The binder covered a surface of short helices and adjoining loops on an anti-sigma factor antagonist from Micromonosporaceae. Exposed aliphatic and aromatic side chains lay there among small polar residues, with acidic groups in the loops and an arginine on one helix. The binder, a 94-residue miniprotein, met this surface mainly with its long first helix.

Target sequence: MQLLIRQTESGTQVRFTLEGEIDLATVGDVRDAVIATLARSRPRSVVLDLALVTFIDSTGIGELVACHKAATVSGAELVLESLSPFVRRQIWATGLLGLFGLPTDSPLGDPDGVR

Starting binder sequence: SAREAVRAFLEAVRDNFGEIKRLNKEDKEEFARVFEELASRVERRGKRLREEYGEAAADAERQYNRLAGIERELARLIREDVDAAGRKLDEVLA

A model of the two together, with the target as the first chain:
Amino acid sequence: MQLLIRQTESGTQVRFTLEGEIDLATVGDVRDAVIATLARSRPRSVVLDLALVTFIDSTGIGELVACHKAATVSGAELVLESLSPFVRRQIWATGLLGLFGLPTDSPLGDPDGVR
Amino acid sequence: SAREAVRAFLEAVRDNFGEIKRLNKEDKEEFARVFEELASRVERRGKRLREEYGEAAADAERQYNRLAGIERELARLIREDVDAAGRKLDEVLA
């Protein structure tokens, strides 16, 4: 299964829109795109937009952490956007909501109140 | 590499284990369910990669299966003894 990566720049922000599946076959493409942008454009902000991500596994989560570390070393803030409830549960279970600036006070959604 | 991606994930869990230890009983049960789901997902994905790429994916499948085993063991331990889950995590990263 392929992963499509689109990027747009606005001022000192770069947005990566990820579409498809993030697993061992595709994690390298995400890392390579982020590293190249950090080196070339030196942004202050990197956004990973996960709205169109249909699958992510533990190795994908590990790679998102690696991207965050690389951004920090480069002087950029990396944030995640548009997490599905399923992806949010996985990031919560790894203790990583705080790293990505996500609310940590309610790691589990109420099934009736969260979709 | 596959080995590096697996290690990055486990290190992230280890580095944030203090938050996991403070979970109430309900959230510890949800943690366990999530890790069982993660284990099934990586195991199935490893099998799919091996079917698609043959021997070229053999190492990736092995690393996925190793990760699945660790994730299931963490799920089991968090339900029974969260301090043992933390020790298991330290052991696998040693």

All structures and effects on binding were computed, not measured. Each design introduced one or more changes into the binder that was then the running best, beginning with the starting sequence.

## Design 1: A2→V

The predicted effect of A2→V on binding was neutral. Near the start of the first helix, valine rested against target L24 just as alanine had, and its extra methyl groups brought no evident advantage. The starting design remained the running best.

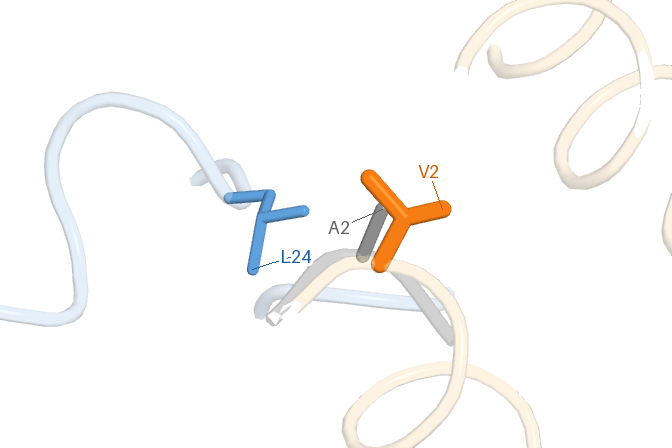
A2→V beside target L24, with the old side chain in gray, the new one in orange and the target in blue. Here and below, any dashes link polar atoms that lie close in one sampled model; a bond that most other predictions lack is treated as absent in the text.

## Design 2: D27→E/Y64→A

With the running best as the baseline, D27→E/Y64→A raised predicted affinity. Glutamate, one methylene longer than aspartate, kept the contact with target W92 while reaching L108 and hydrogen bonding to S106. On the second helix, alanine gave up the tyrosine's packing and hydrogen bonds around target L24, D57 and T59, while binder L49 gained contact with target L24 and A25. The new contacts may have outweighed the lost ones, though neither change was tested alone. Both were carried forward.

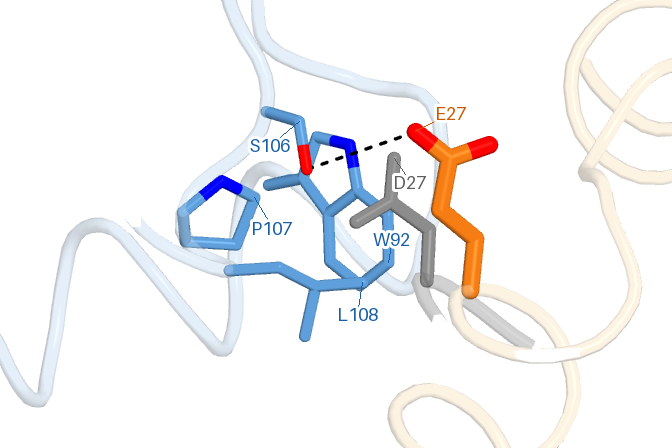
D27→E with target W92, S106, P107 and L108.

## Design 3: F9→T/E27→L/L38→Y/V42→T

Relative to the running best, F9→T/E27→L/L38→Y/V42→T was predicted to strongly disfavor complex formation. The variant could not be placed reliably on the target. Binder F9 had lain against target S58, I61 and T94, where threonine would fill less space, and leucine could not repeat the hydrogen bond from binder E27. Crowding by tyrosine near target Q90 was another possible cause. The changes were discarded.

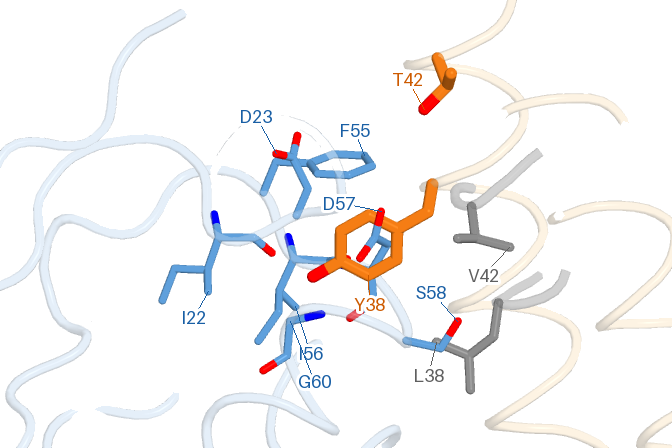
L38→Y/V42→T laid onto the earlier design's pose, with target residues including F55, D57 and S58.

## Design 4: V42→W/L49→E

The computed effect of V42→W/L49→E on binding was strongly negative. Valine had sat against target D57, whereas tryptophan met T59 and hydrogen bonded to S58. Glutamate lost the leucine's hydrophobic contact with target L24 and A25, and binder F35 parted from target A93 and T94. Excess bulk, a charge facing a nonpolar patch, or both may have unsettled the first helix. Neither change was kept.

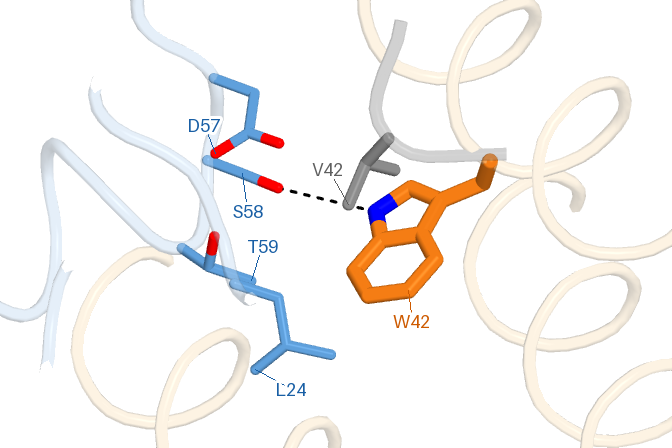
V42→W among target L24, D57, S58 and T59.

## Design 5: R41→K/R45→E

R41→K/R45→E kept predicted affinity at the level of the running best. Lysine stayed against target F55, traded F86 for D57 and hydrogen bonded to the I56 backbone. Glutamate forfeited the arginine's salt bridges to target E21 and D23 and brought a like charge near D23. Either those bridges were worth little or the lysine compensated. The running best stood.

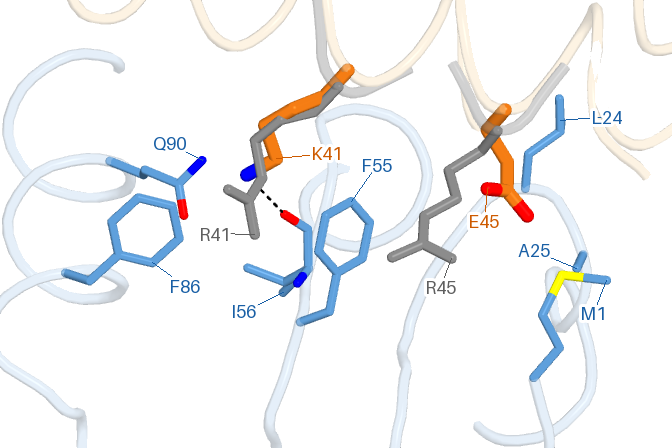
R41→K/R45→E with target residues including L24, F55, I56 and F86.

## Design 6: F9→Y/R41→F/G46→A/E71→K

In the modelled comparison, F9→Y/R41→F/G46→A/E71→K seemed to disfavor complex formation sharply. Binder positions 9 and 71 kept their partners, and position 46 still only grazed target L24. Phenylalanine at 41 retained target F86 but lost F55, while contacts shifted around target Q90, W92 and T94. These modest differences did not clearly explain so large a drop, and the set was dropped.

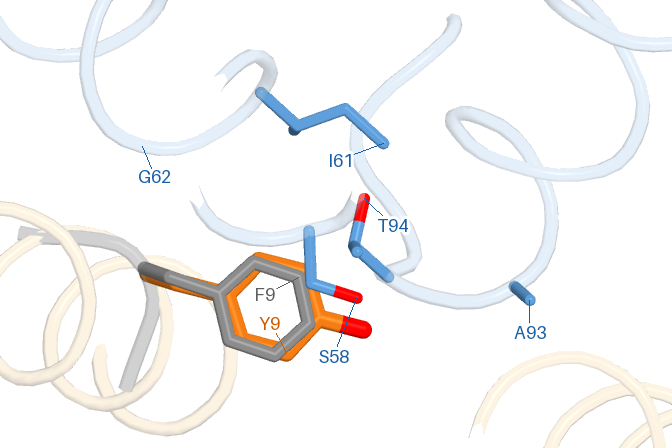
F9→Y with target S58, I61, G62, A93 and T94.

## Design 7: A2→V

The predicted effect of A2→V on binding, now in the background of design 2, was positive. Both side chains only brushed target L24 and V27, so the contacts offered no clear explanation. Since the same change had been neutral in design 1, its value apparently depended on the rest of the binder. This became the running best.

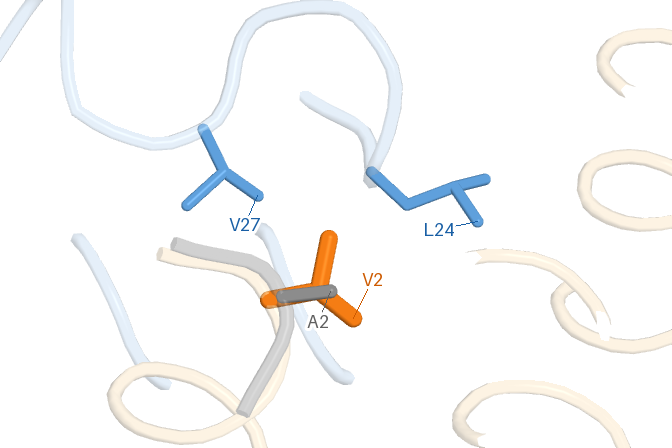
A2→V near target L24 and V27.

## Design 8: E52→L

Against the running best, E52→L greatly lowered predicted affinity. Glutamate had made only glancing contact with target M1, and leucine found no lasting partner. The binder nevertheless shifted, losing contacts with target F86, Q90 and L108. A peripheral residue thus appeared to influence the whole pose, by a route the contacts did not reveal. Glutamate was retained.

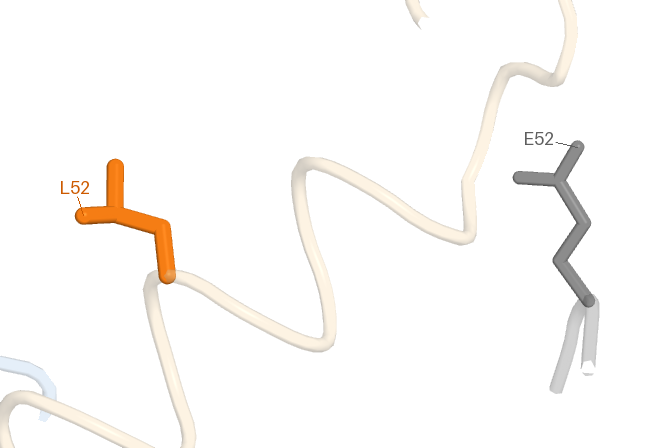
E52→L, with the old binder laid onto the new pose and no target residue close enough to draw.

## Design 9: A8→E/E26→D/R45→A/R72→D

Relative to the running best, A8→E/E26→D/R45→A/R72→D was computed to strongly disfavor complex formation. No dependable binding geometry emerged. Alanine at 45 could not form the arginine's salt bridges to target E21 and D23, and would offer less surface to L24 and F55. Binder A8 had faced target G62, while binder E26 and R72 had made little or no contact. The added net negative charge may also have mattered. None of the changes was kept.

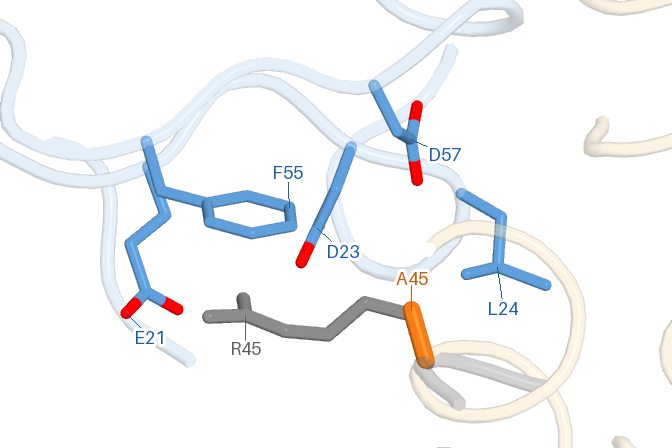
R45→A laid onto the earlier design's pose, with target E21, D23, L24, F55 and D57.

## Design 10: A5→W/F9→V/L23→Y/E27→V

The predicted effect of A5→W/F9→V/L23→Y/E27→V on binding was strongly negative, and the pose was again uncertain. Tryptophan may have been too large for the site where alanine met target T59, and valine too small to replace phenylalanine against target I61 and T94. Binder L23 and E27 had both contacted target W92, so that site may have suffered too. The running best was unchanged.

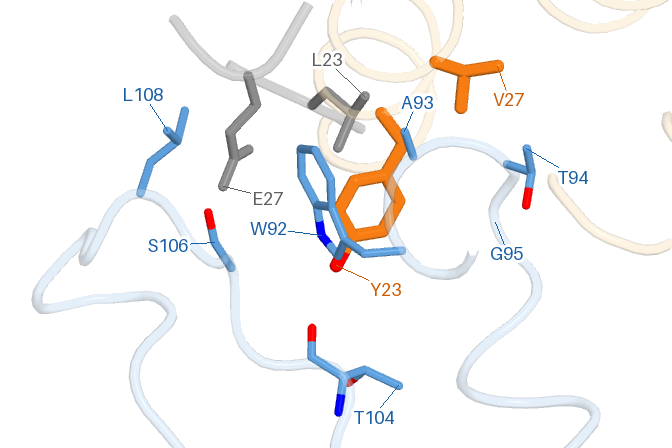
L23→Y/E27→V laid onto the earlier design's pose, with target residues including W92, S106 and L108.

## Design 11: E27→D/F31→A/R33→E/R41→A

With the running best as the baseline, E27→D/F31→A/R33→E/R41→A raised predicted affinity. Arginine at 33 had lacked a stable partner, but glutamate formed a salt bridge with target R89, joining binder E30 and E37. Aspartate at 27 kept target W92, gave up S106 and L108, and escaped the like charge of D110. Alanine at 31 only skimmed target A93, where phenylalanine had packed, and alanine at 41 retained just target F55. Better charge matching plausibly helped, although no change was isolated. All four were carried forward.

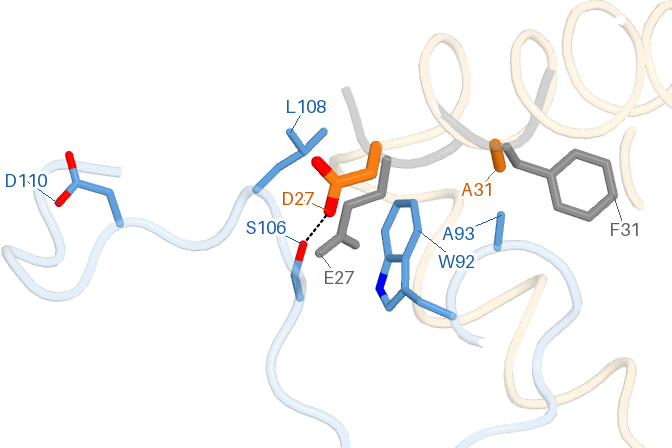
E27→D/F31→A with target W92, A93, S106, L108 and D110.

## Design 12: L23→V

L23→V seemed to leave modelled complex formation unaffected. Valine preserved the contact with target W92 and added A93, suggesting that a smaller aliphatic group could serve there. Binder E26 gained a hydrogen bond to target W92, while binder E33 lost its salt bridge. Leucine stayed in the running best.

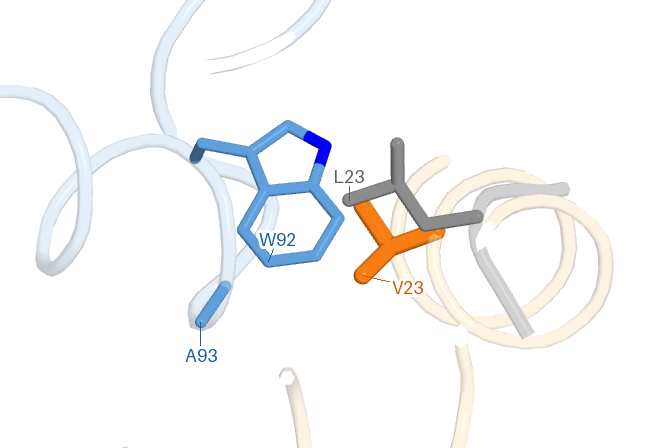
L23→V beside target W92 and A93.

## Design 13: R48→K/A60→M

The computed effect of R48→K/A60→M on binding was neutral. Lysine lost the arginine's salt bridges to target E21 and D23, and methionine on the second helix only brushed target L24 and V27. As in design 5, some ion pairing with this loop appeared dispensable, perhaps because water competes well for exposed charges. The pair was not adopted.

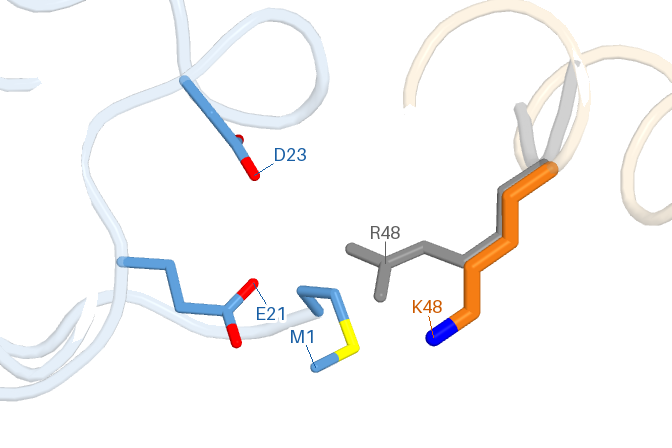
R48→K with target M1, E21 and D23.

## Design 14: L67→H

L67→H held predicted affinity at the baseline of the running best. On the second helix, leucine had scarcely reached target S58 and T59, whereas histidine hydrogen bonded to S58. Such a bond may do little more than replace one made with water. The change was not carried forward.

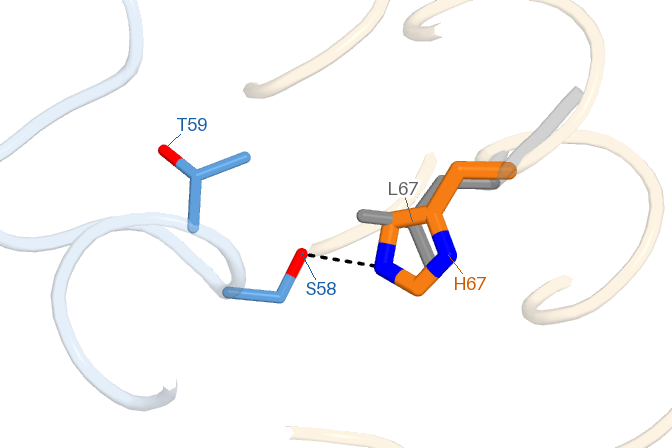
L67→H beside target S58 and T59.

## Design 15: A31→F/A41→M/V42→Q/G46→I

Relative to the running best, A31→F/A41→M/V42→Q/G46→I was predicted to disfavor complex formation severely. Each change enlarged a residue on the first helix. Phenylalanine settled against target W92 and A93, methionine reached F86 and glutamine hydrogen bonded to T59, while isoleucine hardly met L24. Binder N16 and E19, however, lost target L96 and G95, respectively. The added bulk may have seated the helix less well despite the new contacts. The design was set aside.

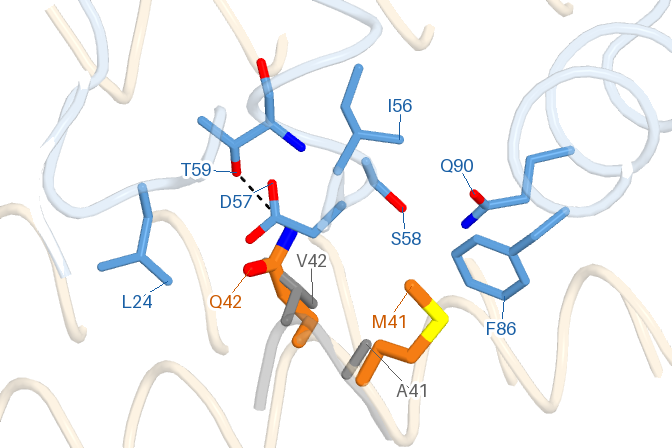
A41→M/V42→Q with target residues including D57, T59 and F86.

## Design 16: A8→D/V13→L/L38→Q/E71→L

The predicted effect of A8→D/V13→L/L38→Q/E71→L on binding was neutral. Aspartate added a salt bridge to target K69, and leucine at 13 lay closer against target T94. Glutamine at 38 hydrogen bonded to target I56, S58 and Q90, where leucine had offered only packing. In exchange, position 71 lost its hydrogen bond to target S58, and binder A41 left target F55. Gains and losses may have cancelled, and the running best stood.

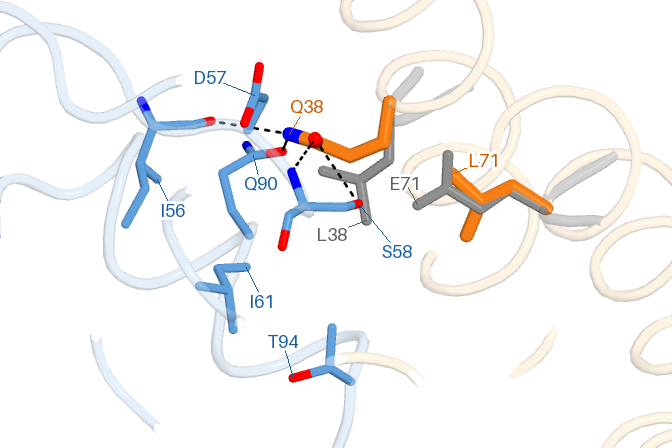
L38→Q/E71→L with target residues including I56, D57, S58 and Q90.

## Design 17: I20→H

With the running best as the baseline, I20→H left predicted affinity about the same. Histidine kept the isoleucine's contact with target T94 and added a hydrogen bond to the A93 backbone, perhaps offset by the cost of desolvating a polar ring. Isoleucine was retained.

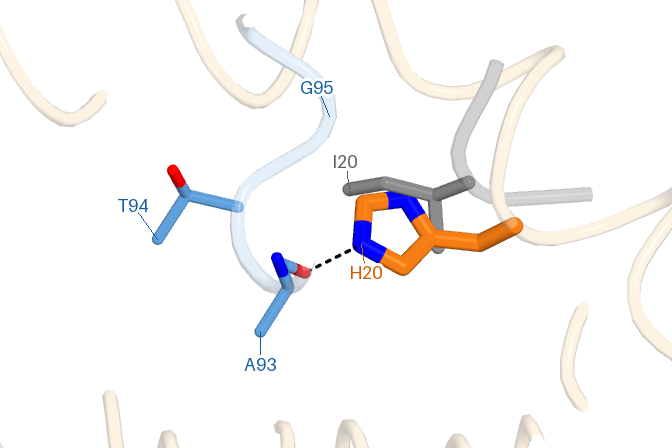
I20→H with target A93, T94 and G95.

## The best design and the target's preferences

Design 11 was the best overall, with predicted binding far better than that of the start. It carried A2→V/F31→A/R33→E/R41→A/Y64→A, position 27 having returned to aspartate.

Final binder sequence: SVREAVRAFLEAVRDNFGEIKRLNKEDKEEAAEVFEELASAVERRGKRLREEYGEAAADAERQANRLAGIERELARLIREDVDAAGRKLDEVLA

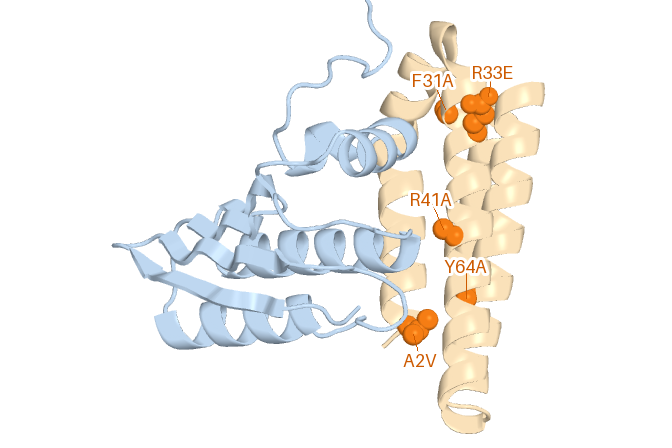
The final complex, with the target in pale blue, the binder in pale orange and side chains that differ from the start as orange spheres.

The predictions favored an interface carried by the first helix, with compact nonpolar residues along much of its face. Binder V2 and L49 flanked target L24, and alanines at 5, 8 and 12 lay against target T59, G62 and V65. The binder's F9 ring covered target S58, I61 and T94, while an aliphatic residue at 23 and acids at 27 and 30 met target W92. Glutamates at 30, 33 and 37 complemented target R89. Arginines at 45 and 48 paired with target E21 and D23, although each was replaced in one design without a net predicted cost.

The predictions argued against leucine in place of binder E52, and against enlarging positions 31, 41, 42 and 46 together. Every design that replaced binder F9, V42 or G46 fared far worse, though always alongside other changes. Extra hydrogen bonds from positions 20, 38 and 67 brought no net gain. Overall, the modelled target seemed to prefer a close, uncrowded fit with negative charge around its R89.